Mutating a nanobody against a Sphingomonas dehydratase

The nanobody in this study covered a patch of beta strands and neighboring loops on 4a-hydroxytetrahydrobiopterin dehydratase from Sphingomonas. The surface mixed acidic and basic side chains with small polar and hydrophobic ones. All structures here were computed, and each binding verdict is a prediction from the modeled interface, not a measurement.

Target sequence: MDIPDGWAASADGKAIDKSFAFADFSEAFGFLTRVAMHAEKIDHHPEFTSVWNKVDFRLTSHDASGVTDRDAALARAIDKLAGQ

Starting nanobody: EVQLQESGGGLVQAGGSLRLSCAASGRTSDILRMGWFRQAPGKEREFVAEITWGGYRKYYADSVKGRFTISRDNAKNTVYLQMNSLKPEDTAVYYCAAKGWFSREYDYWGQGTQVTVSS

Computed backbone of the complex, before any changes:
């Protein structure tokens, strides 16, 4: 399993997480909306915290009680959407 | 900076209960997550529980699920660990910790509070 740069193992070892920052709430929410649409398309959804211009994601596969290739794929998609 | 102060440790008999508190002060707006870790003599520090900003998501080590509950008092910037059905193997120094936004790991640590569970 190939975890993208910048994602870190959660404290319980069952997830990976990463924080992102944007210019303001509008940019952060727009980004989160695009992540949500992608997550729905692939039927794999993140946990997230959104406060003002910052978003933190926690990715895990509940049925596996840990991180799978689905989480790594979603992590890569999130990174691409943040770069656009 | 963020300062963390634990309280509530002590001696308790197996099967008993204890409630730990962790008060956060300083630049608390930097905090994304707060958690509890523990370290028994001669062992590595291990994760116990974590709560996110807002208090909606909580995570537990498998060894404590169903027995321990993490919670947060938003008005007091205080996180609690309710420990029920305590076992001798729960004996450890318990540390409160906080993870800031964009950090790869927990950056802020309290001094620890001793919990001793006797049989």
């Amino acid at each position: 399993m190939d975890i993208p740069d910048g994602w870190a193992a959660s404290a319980d070892g069952k997830a990976i997480d990463k924080s992102f920052a944007f210019a303001d709430f509008s940019e952060a929410f727009g980004f989160l909306t695009r992540v949500a649409m992608h997550a729905e398309k692939i039927d794999h959804h993140p946990e997230f915290t959104s406060v003002w211009n910052k978003v933190d994601f926690r990715l895990t596969s509940h049925d596996a009680s840990g991180v799978t290739d689905r989480d790594a794929a979603l992590a890569r998609a999130i990174d691409k959407l943040a770069g656009q | 900076e963020v300062q963390l102060q634990e309280s509530g440790g002590g001696l308790v008999q197996a099967g008993g209960s204890l409630r730990l508190s962790c008060a956060a002060s300083g630049r608390t707006s930097d905090i994304l997550r707060m958690g509890w870790f523990r370290q028994a003599p001669g062992k590595e520090r291990e994760f116990v529980a974590e709560i996110t900003w807002g208090g909606y998501r909580k995570y537990y080590a498998d060894s404590v699920k169903g027995r321990f509950t993490i919670s947060r008092d938003n008005a007091k910037n205080t996180v609690y660990l309710q420990m029920n059905s305590l076992k001798p193997e729960d004996t450890a120094v318990y540390y409160c910790a906080a993870k800031g936004w964009f950090s790869r790991e927990y950056d802020y640590w309290g001094q620890g509070t001793q919990v001793t569970v006797s049989s």

Numbering runs sequentially along each chain, without an antibody scheme. Of the nanobody's binding loops, CDR1 lay near target D56, CDR2 near E47 and V51, and CDR3 across the strands and out to A8. Its framework met the target loop around A11. Each step mutated the parent sequence, meaning the best design so far.

1. W101E and F102Q changed CDR3, where W101 had rested on target T49, V51 and K54 through D56, and F102 on target S19, F20, A21 and K54. The prediction for the pair was strongly affinity-reducing. No reliable binding pose emerged, probably because flexible polar side chains could not replace the broad rings.

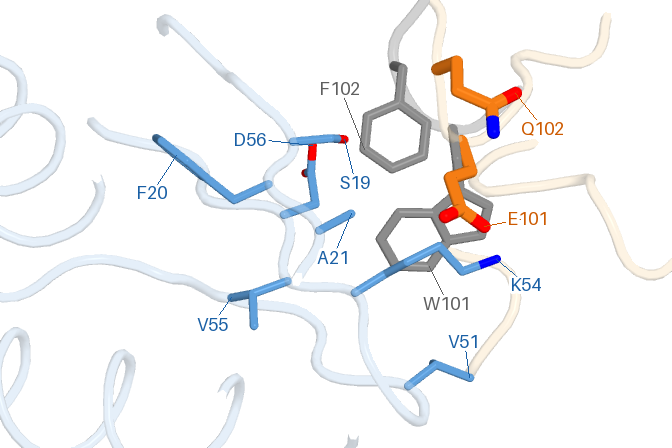
W101E and F102Q laid onto the parent's pose near target S19, A21, V51 and K54, with old side chains gray, new ones orange and target residues blue. Dashes in these pictures mark polar contacts in a single prediction; the discussion ignores those that don't recur across predictions.

2. R33H and W101F replaced an arginine salt-bridged to target D56 and the tryptophan beside target V51. Predicted binding was diminished. H33 only grazed the target's acids, while F101 kept V51, K54 and D56 but lost T49 and V55. Either loss could have mattered.

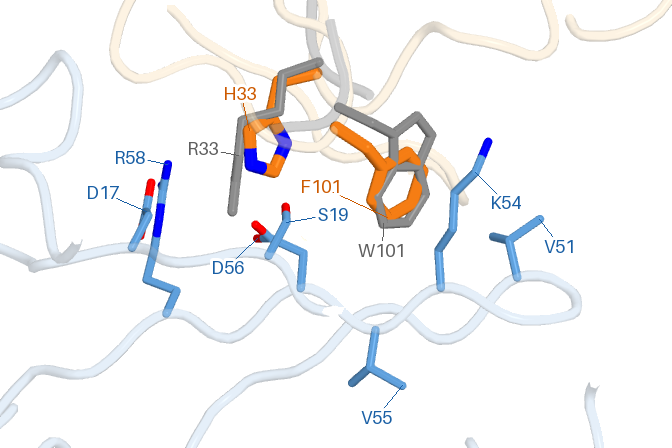
W101F and R33H near target D17, V51, K54, D56 and R58.

3. R33F, R57Y, Y59W and W101Y altered those same positions, plus R57 and Y59, which had made a salt bridge and a hydrogen bond to target E47. In the modeled complex, this was a strongly affinity-reducing change. The pose was uncertain, but trading arginines for rings plausibly left the target's acids without partners.

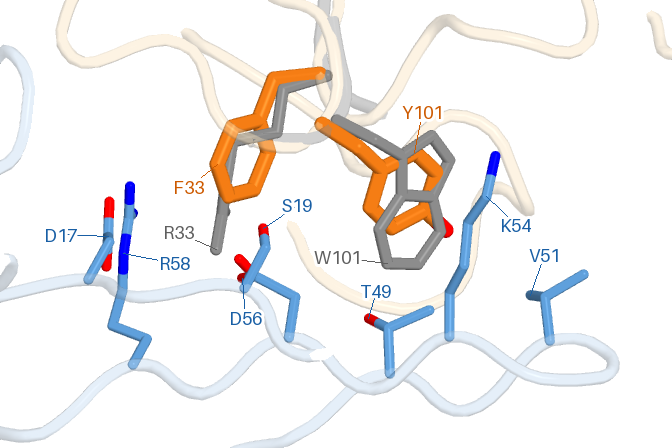
W101Y and R33F near target D17, V51, K54 and D56.

4. L32S and R104S shortened side chains that had leaned on target D56 and A8, respectively. The computed verdict was affinity-reducing. Both serines made only faint contact. Binder K99 also lost its salt bridge to target D17, and F102 its backbone hydrogen bond to target S19, suggesting that CDR3 had shifted.

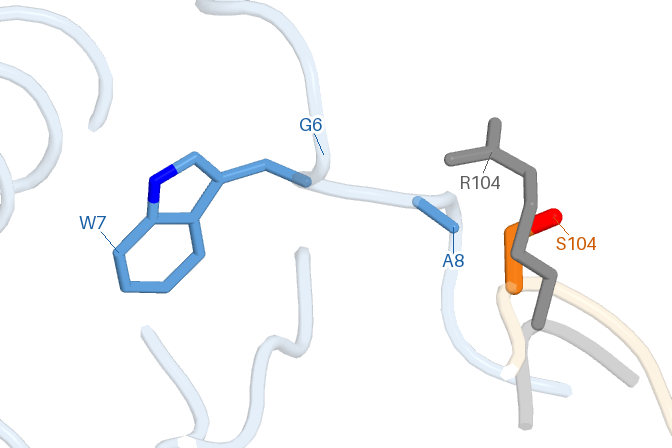
R104S beside target G6, W7 and A8.

5. G100L and S103A changed CDR3 residues that had no lasting contact with the target. Predicted binding was enhanced, and this mutant became the parent sequence. Neither new residue made steady contact either, so contacts did not explain the gain. An effect on loop shape was one possibility.

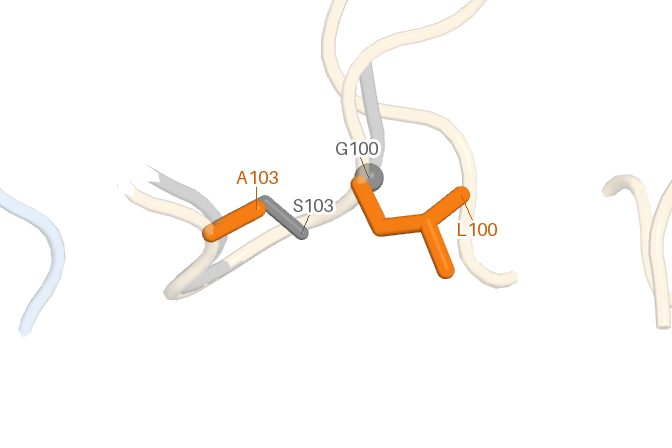
G100L and S103A, with no target residue close enough to draw.

6. Y56G and W101F removed a CDR2 tyrosine with no steady target contact and shrank the ring lying over target V51. For the modeled complex, the change was affinity-enhancing, and both mutations were carried forward. F101 held target V51, K54 and D56, while binder D30 gained a salt bridge to K54 and binder L32 reached T49. Phenylalanine was evidently acceptable here, though neither mutation could be credited alone.

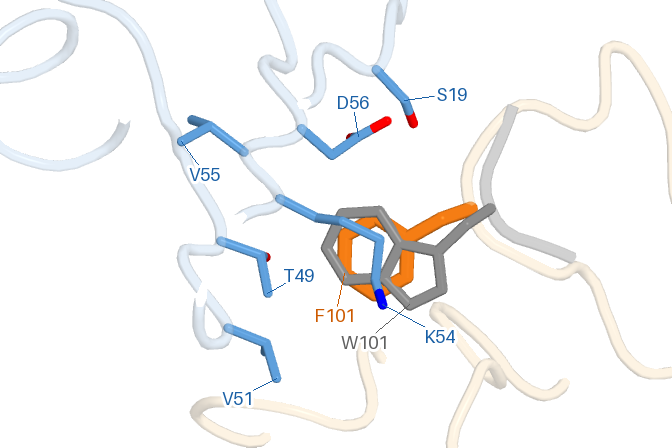
W101F near target T49, V51, K54 and D56.

7. R33L, G54S, Y59E and F101L came next. In the parent sequence, R33 had paired with target D17 and D56, G54 had brushed T49, Y59 had hydrogen-bonded to E47, and F101 had covered V51. The prediction was strongly affinity-reducing. No dependable pose was found. Removing a positive charge and adding a negative one near target acids was a likely contributor.

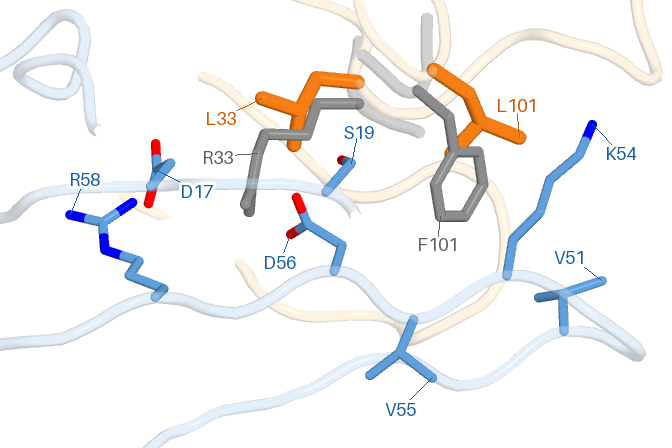
F101L and R33L near target D17, V51, K54 and D56.

8. L32Q and F102V replaced the leucine against target T49 and D56 and the ring along target S19 through A21. Predicted binding was greatly diminished. The model could not place this mutant with confidence, perhaps because both mutations took away hydrophobic surface.

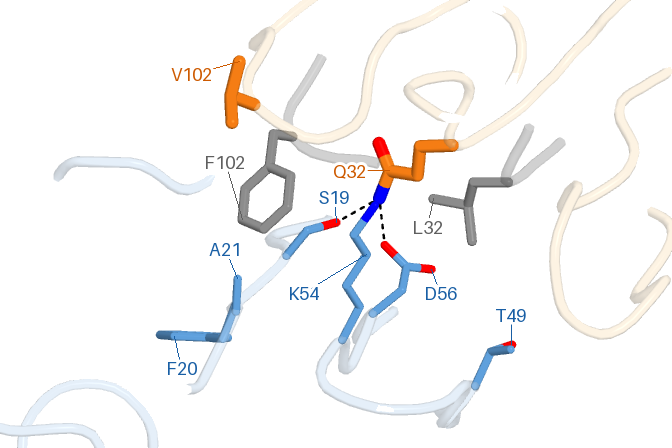
L32Q and F102V near target S19, F20, A21, T49 and D56.

9. R33Q and R104N neutralized the arginine bridging target D17 and D56 and the one lying against target A8. In the modeled complex, the variant was affinity-reducing. N104 still touched A8, but Q33 merely skimmed target R58, making the lost salt bridges the likelier cause.

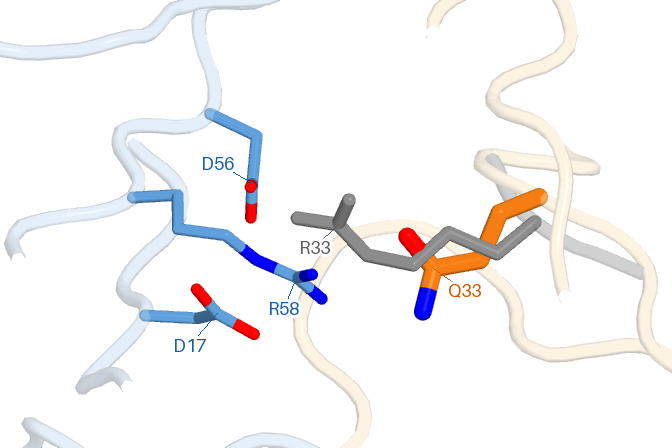
R33Q beside target D17, D56 and R58.

10. R57Q, Y59F, F102A and R104Q altered both partners of target E47, the ring over target F20 and the contact with target A8. The computed verdict was strongly affinity-reducing. The salt bridge and hydrogen bond to E47 vanished, A102 kept only its backbone bond to target S19, and Q104 hardly reached A8. Several losses probably added up.

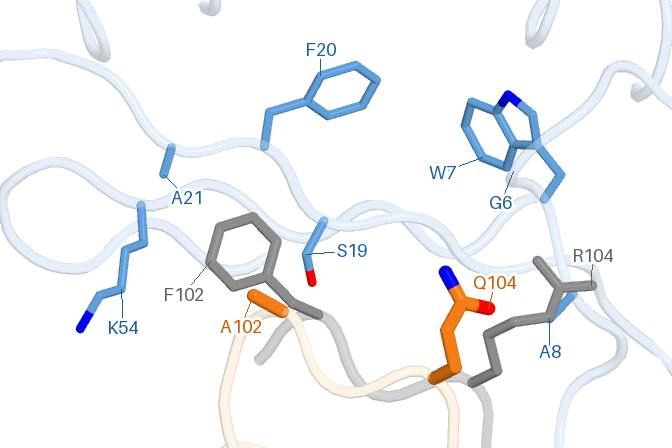
F102A and R104Q near target A8, S19, F20, A21 and K54.

11. R57S and F102G again replaced the arginine paired with target E47 and the ring over target F20. Binding was predicted to be diminished. S57 scarcely met E47, and G102 retained just the backbone bond to target S19. The penalty was milder than in step 10, hinting that the missing ring was not the whole story there.

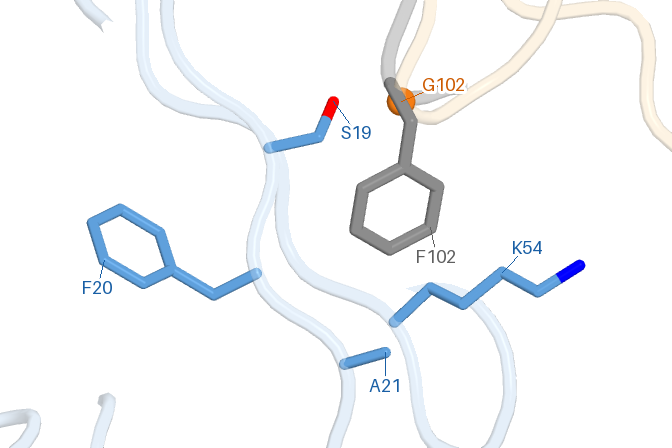
F102G beside target S19, F20, A21 and K54.

12. F101I and R104S exchanged the ring on target V51, K54 and D56 and the arginine on target A8. For the modeled complex, this was a strongly affinity-reducing change. I101 held only K54, S104 grazed A8, and binder D30 lost its salt bridge. A branched side chain seemed a poor substitute for a flat ring across these strands.

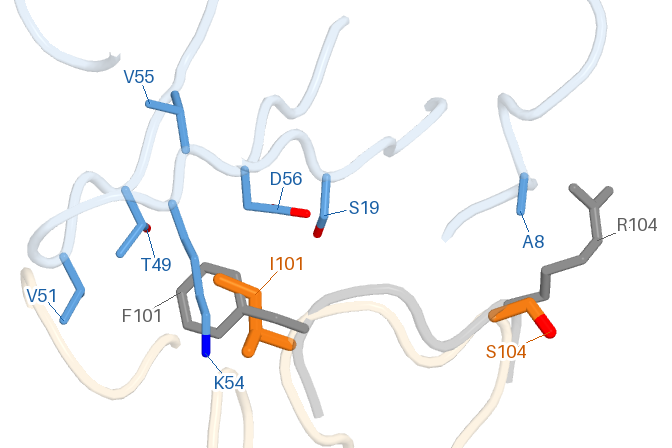
F101I and R104S near target A8, V51, K54 and D56.

13. L32K and R104M changed the leucine touching target T49 and D56 and the arginine beside target A8. The prediction was strongly affinity-reducing. K32 gained a salt bridge to D56 and a hydrogen bond to target S19, and M104 lay against target G6 and A8. However, binder F101 lost V51 and D56, and D30 lost its salt bridge, so the lysine may have gained its contacts at its neighbors' expense.

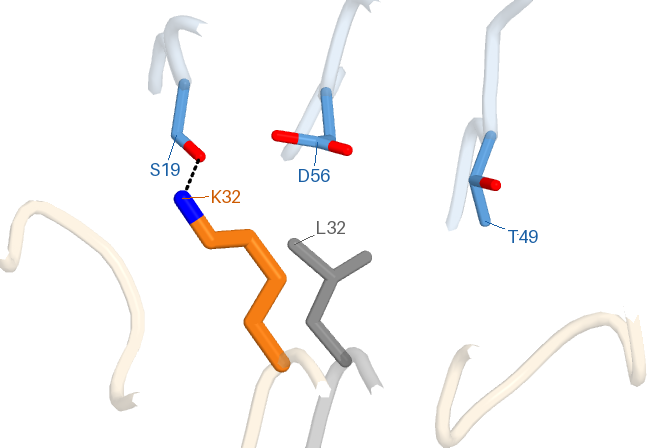
L32K beside target S19, T49 and D56.

14. T52I and F101N replaced a threonine in light contact with target T49 and the ring covering target V51. Predicted binding fell sharply. There was no trustworthy pose to inspect, but a small polar amide was unlikely to cover the valine as the ring had.

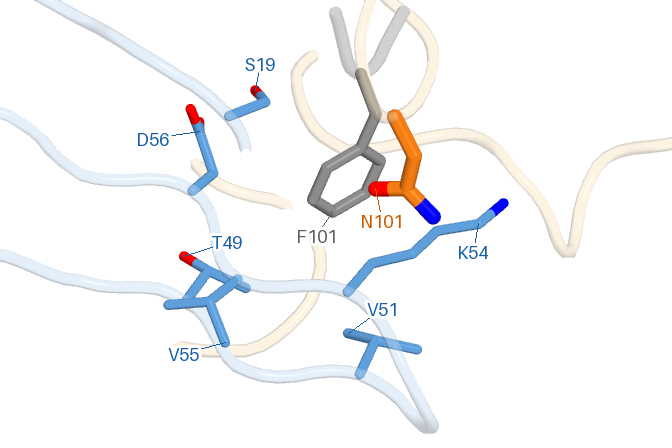
F101N near target T49, V51, K54 and D56.

15. F101M and F102N replaced the neighboring rings that had both touched target K54. In the modeled complex, the variant was strongly affinity-reducing. It found no convincing pose, consistent with step 1, where both aromatics had also been removed.

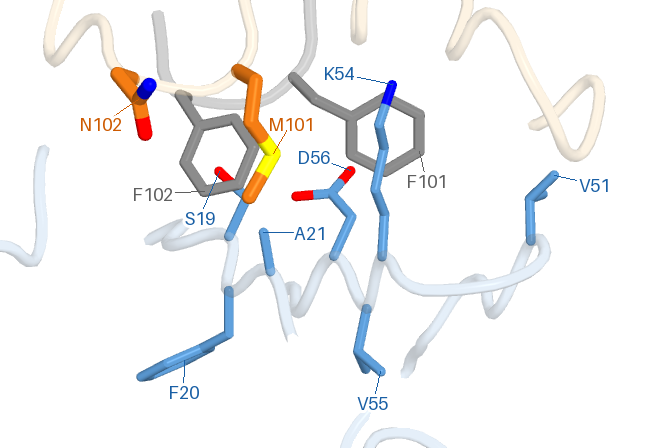
F101M and F102N near target S19, F20, A21, V51 and K54.

16. G54I, R57A, F101W and E105D changed, respectively, a glycine near target T49, the arginine paired with target E47, the ring on target V51 and a residue without steady contact. The computed verdict was affinity-enhancing, and this became the parent sequence. I54 settled against V51, and W101 regained target T49 and V55. The added packing may have outweighed the salt bridges lost from binder R57 and D30.

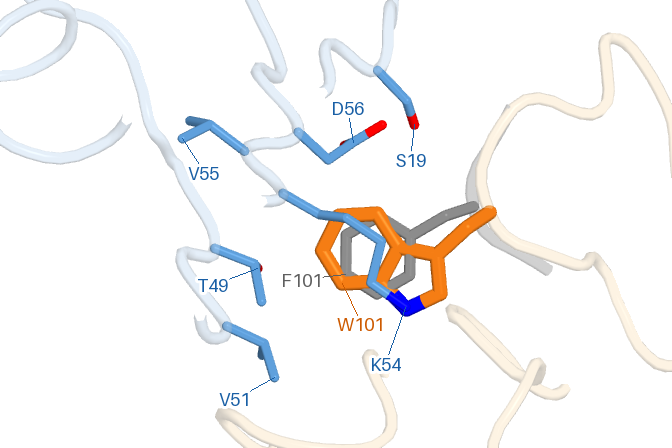
F101W near target T49, V51, K54, V55 and D56.

17. W101Y and R104G replaced the restored tryptophan, stretching from target T49 to D56, and the arginine on target A8. Predicted binding was greatly diminished. Y101 kept only target K54, G104 scarcely reached A8, and binder K99 and F102 lost their bonds to target D17 and S19. As in step 4, shortening residue 104 may have unsettled CDR3, though tyrosine could also have fitted poorly.

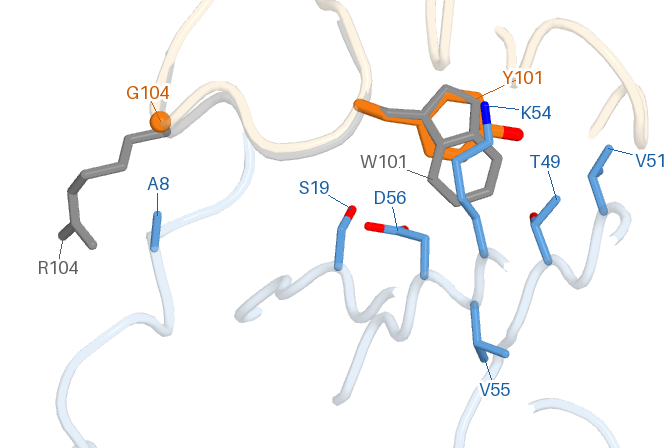
W101Y and R104G near target A8, S19, V51, K54 and D56.

18. L32F, A57F, W101T and F102V altered the leucine on target D56, the alanine just reaching target E47 and both rings around target K54. For the modeled complex, the change was strongly affinity-reducing. No reliable pose remained, plausibly because short, branched side chains could not span the strands.

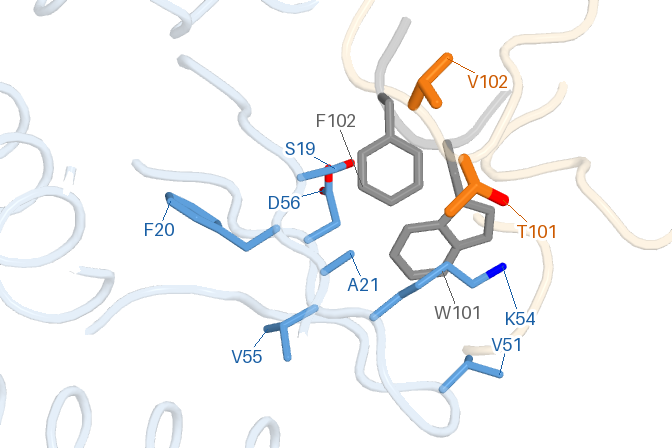
W101T and F102V laid onto the parent's pose near target S19, A21, V51 and K54.

The best design came from step 16, and its predicted binding was far better than the starting nanobody's, with a confidently modeled interface. It carried G54I, Y56G, R57A, G100L, S103A and E105D, with position 101 back at tryptophan.

Final nanobody: EVQLQESGGGLVQAGGSLRLSCAASGRTSDILRMGWFRQAPGKEREFVAEITWIGGAKYYADSVKGRFTISRDNAKNTVYLQMNSLKPEDTAVYYCAAKLWFARDYDYWGQGTQVTVSS

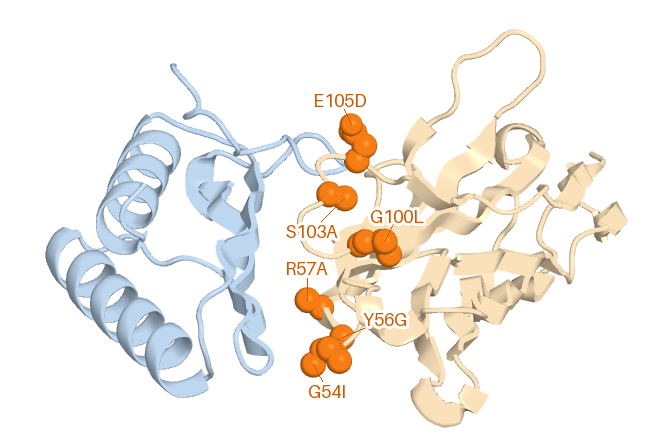
The final complex, with the target pale blue, the binder pale orange and side chains that differ from the start as orange spheres.

Against this target, the predictions favored an aromatic pair in CDR3: tryptophan or phenylalanine at 101 over target V51, K54 and D56, and phenylalanine at 102 along target S19 through A21. They also favored arginine at binder position 33 to meet target D17 and D56. The best design kept L32 against target D56, Y59 bonded to E47, K99 paired with D17 and R104 against A8. A hydrophobic residue at binder position 54 appeared to suit target V51, and the salt bridge from position 57 was dispensable in that combination.

The predictions disfavored variants with nonaromatic residues at 101 or 102, tyrosine at 101, or replacements for L32, R33, Y59 or R104. Because mutations always came in groups, each of these preferences is an inference.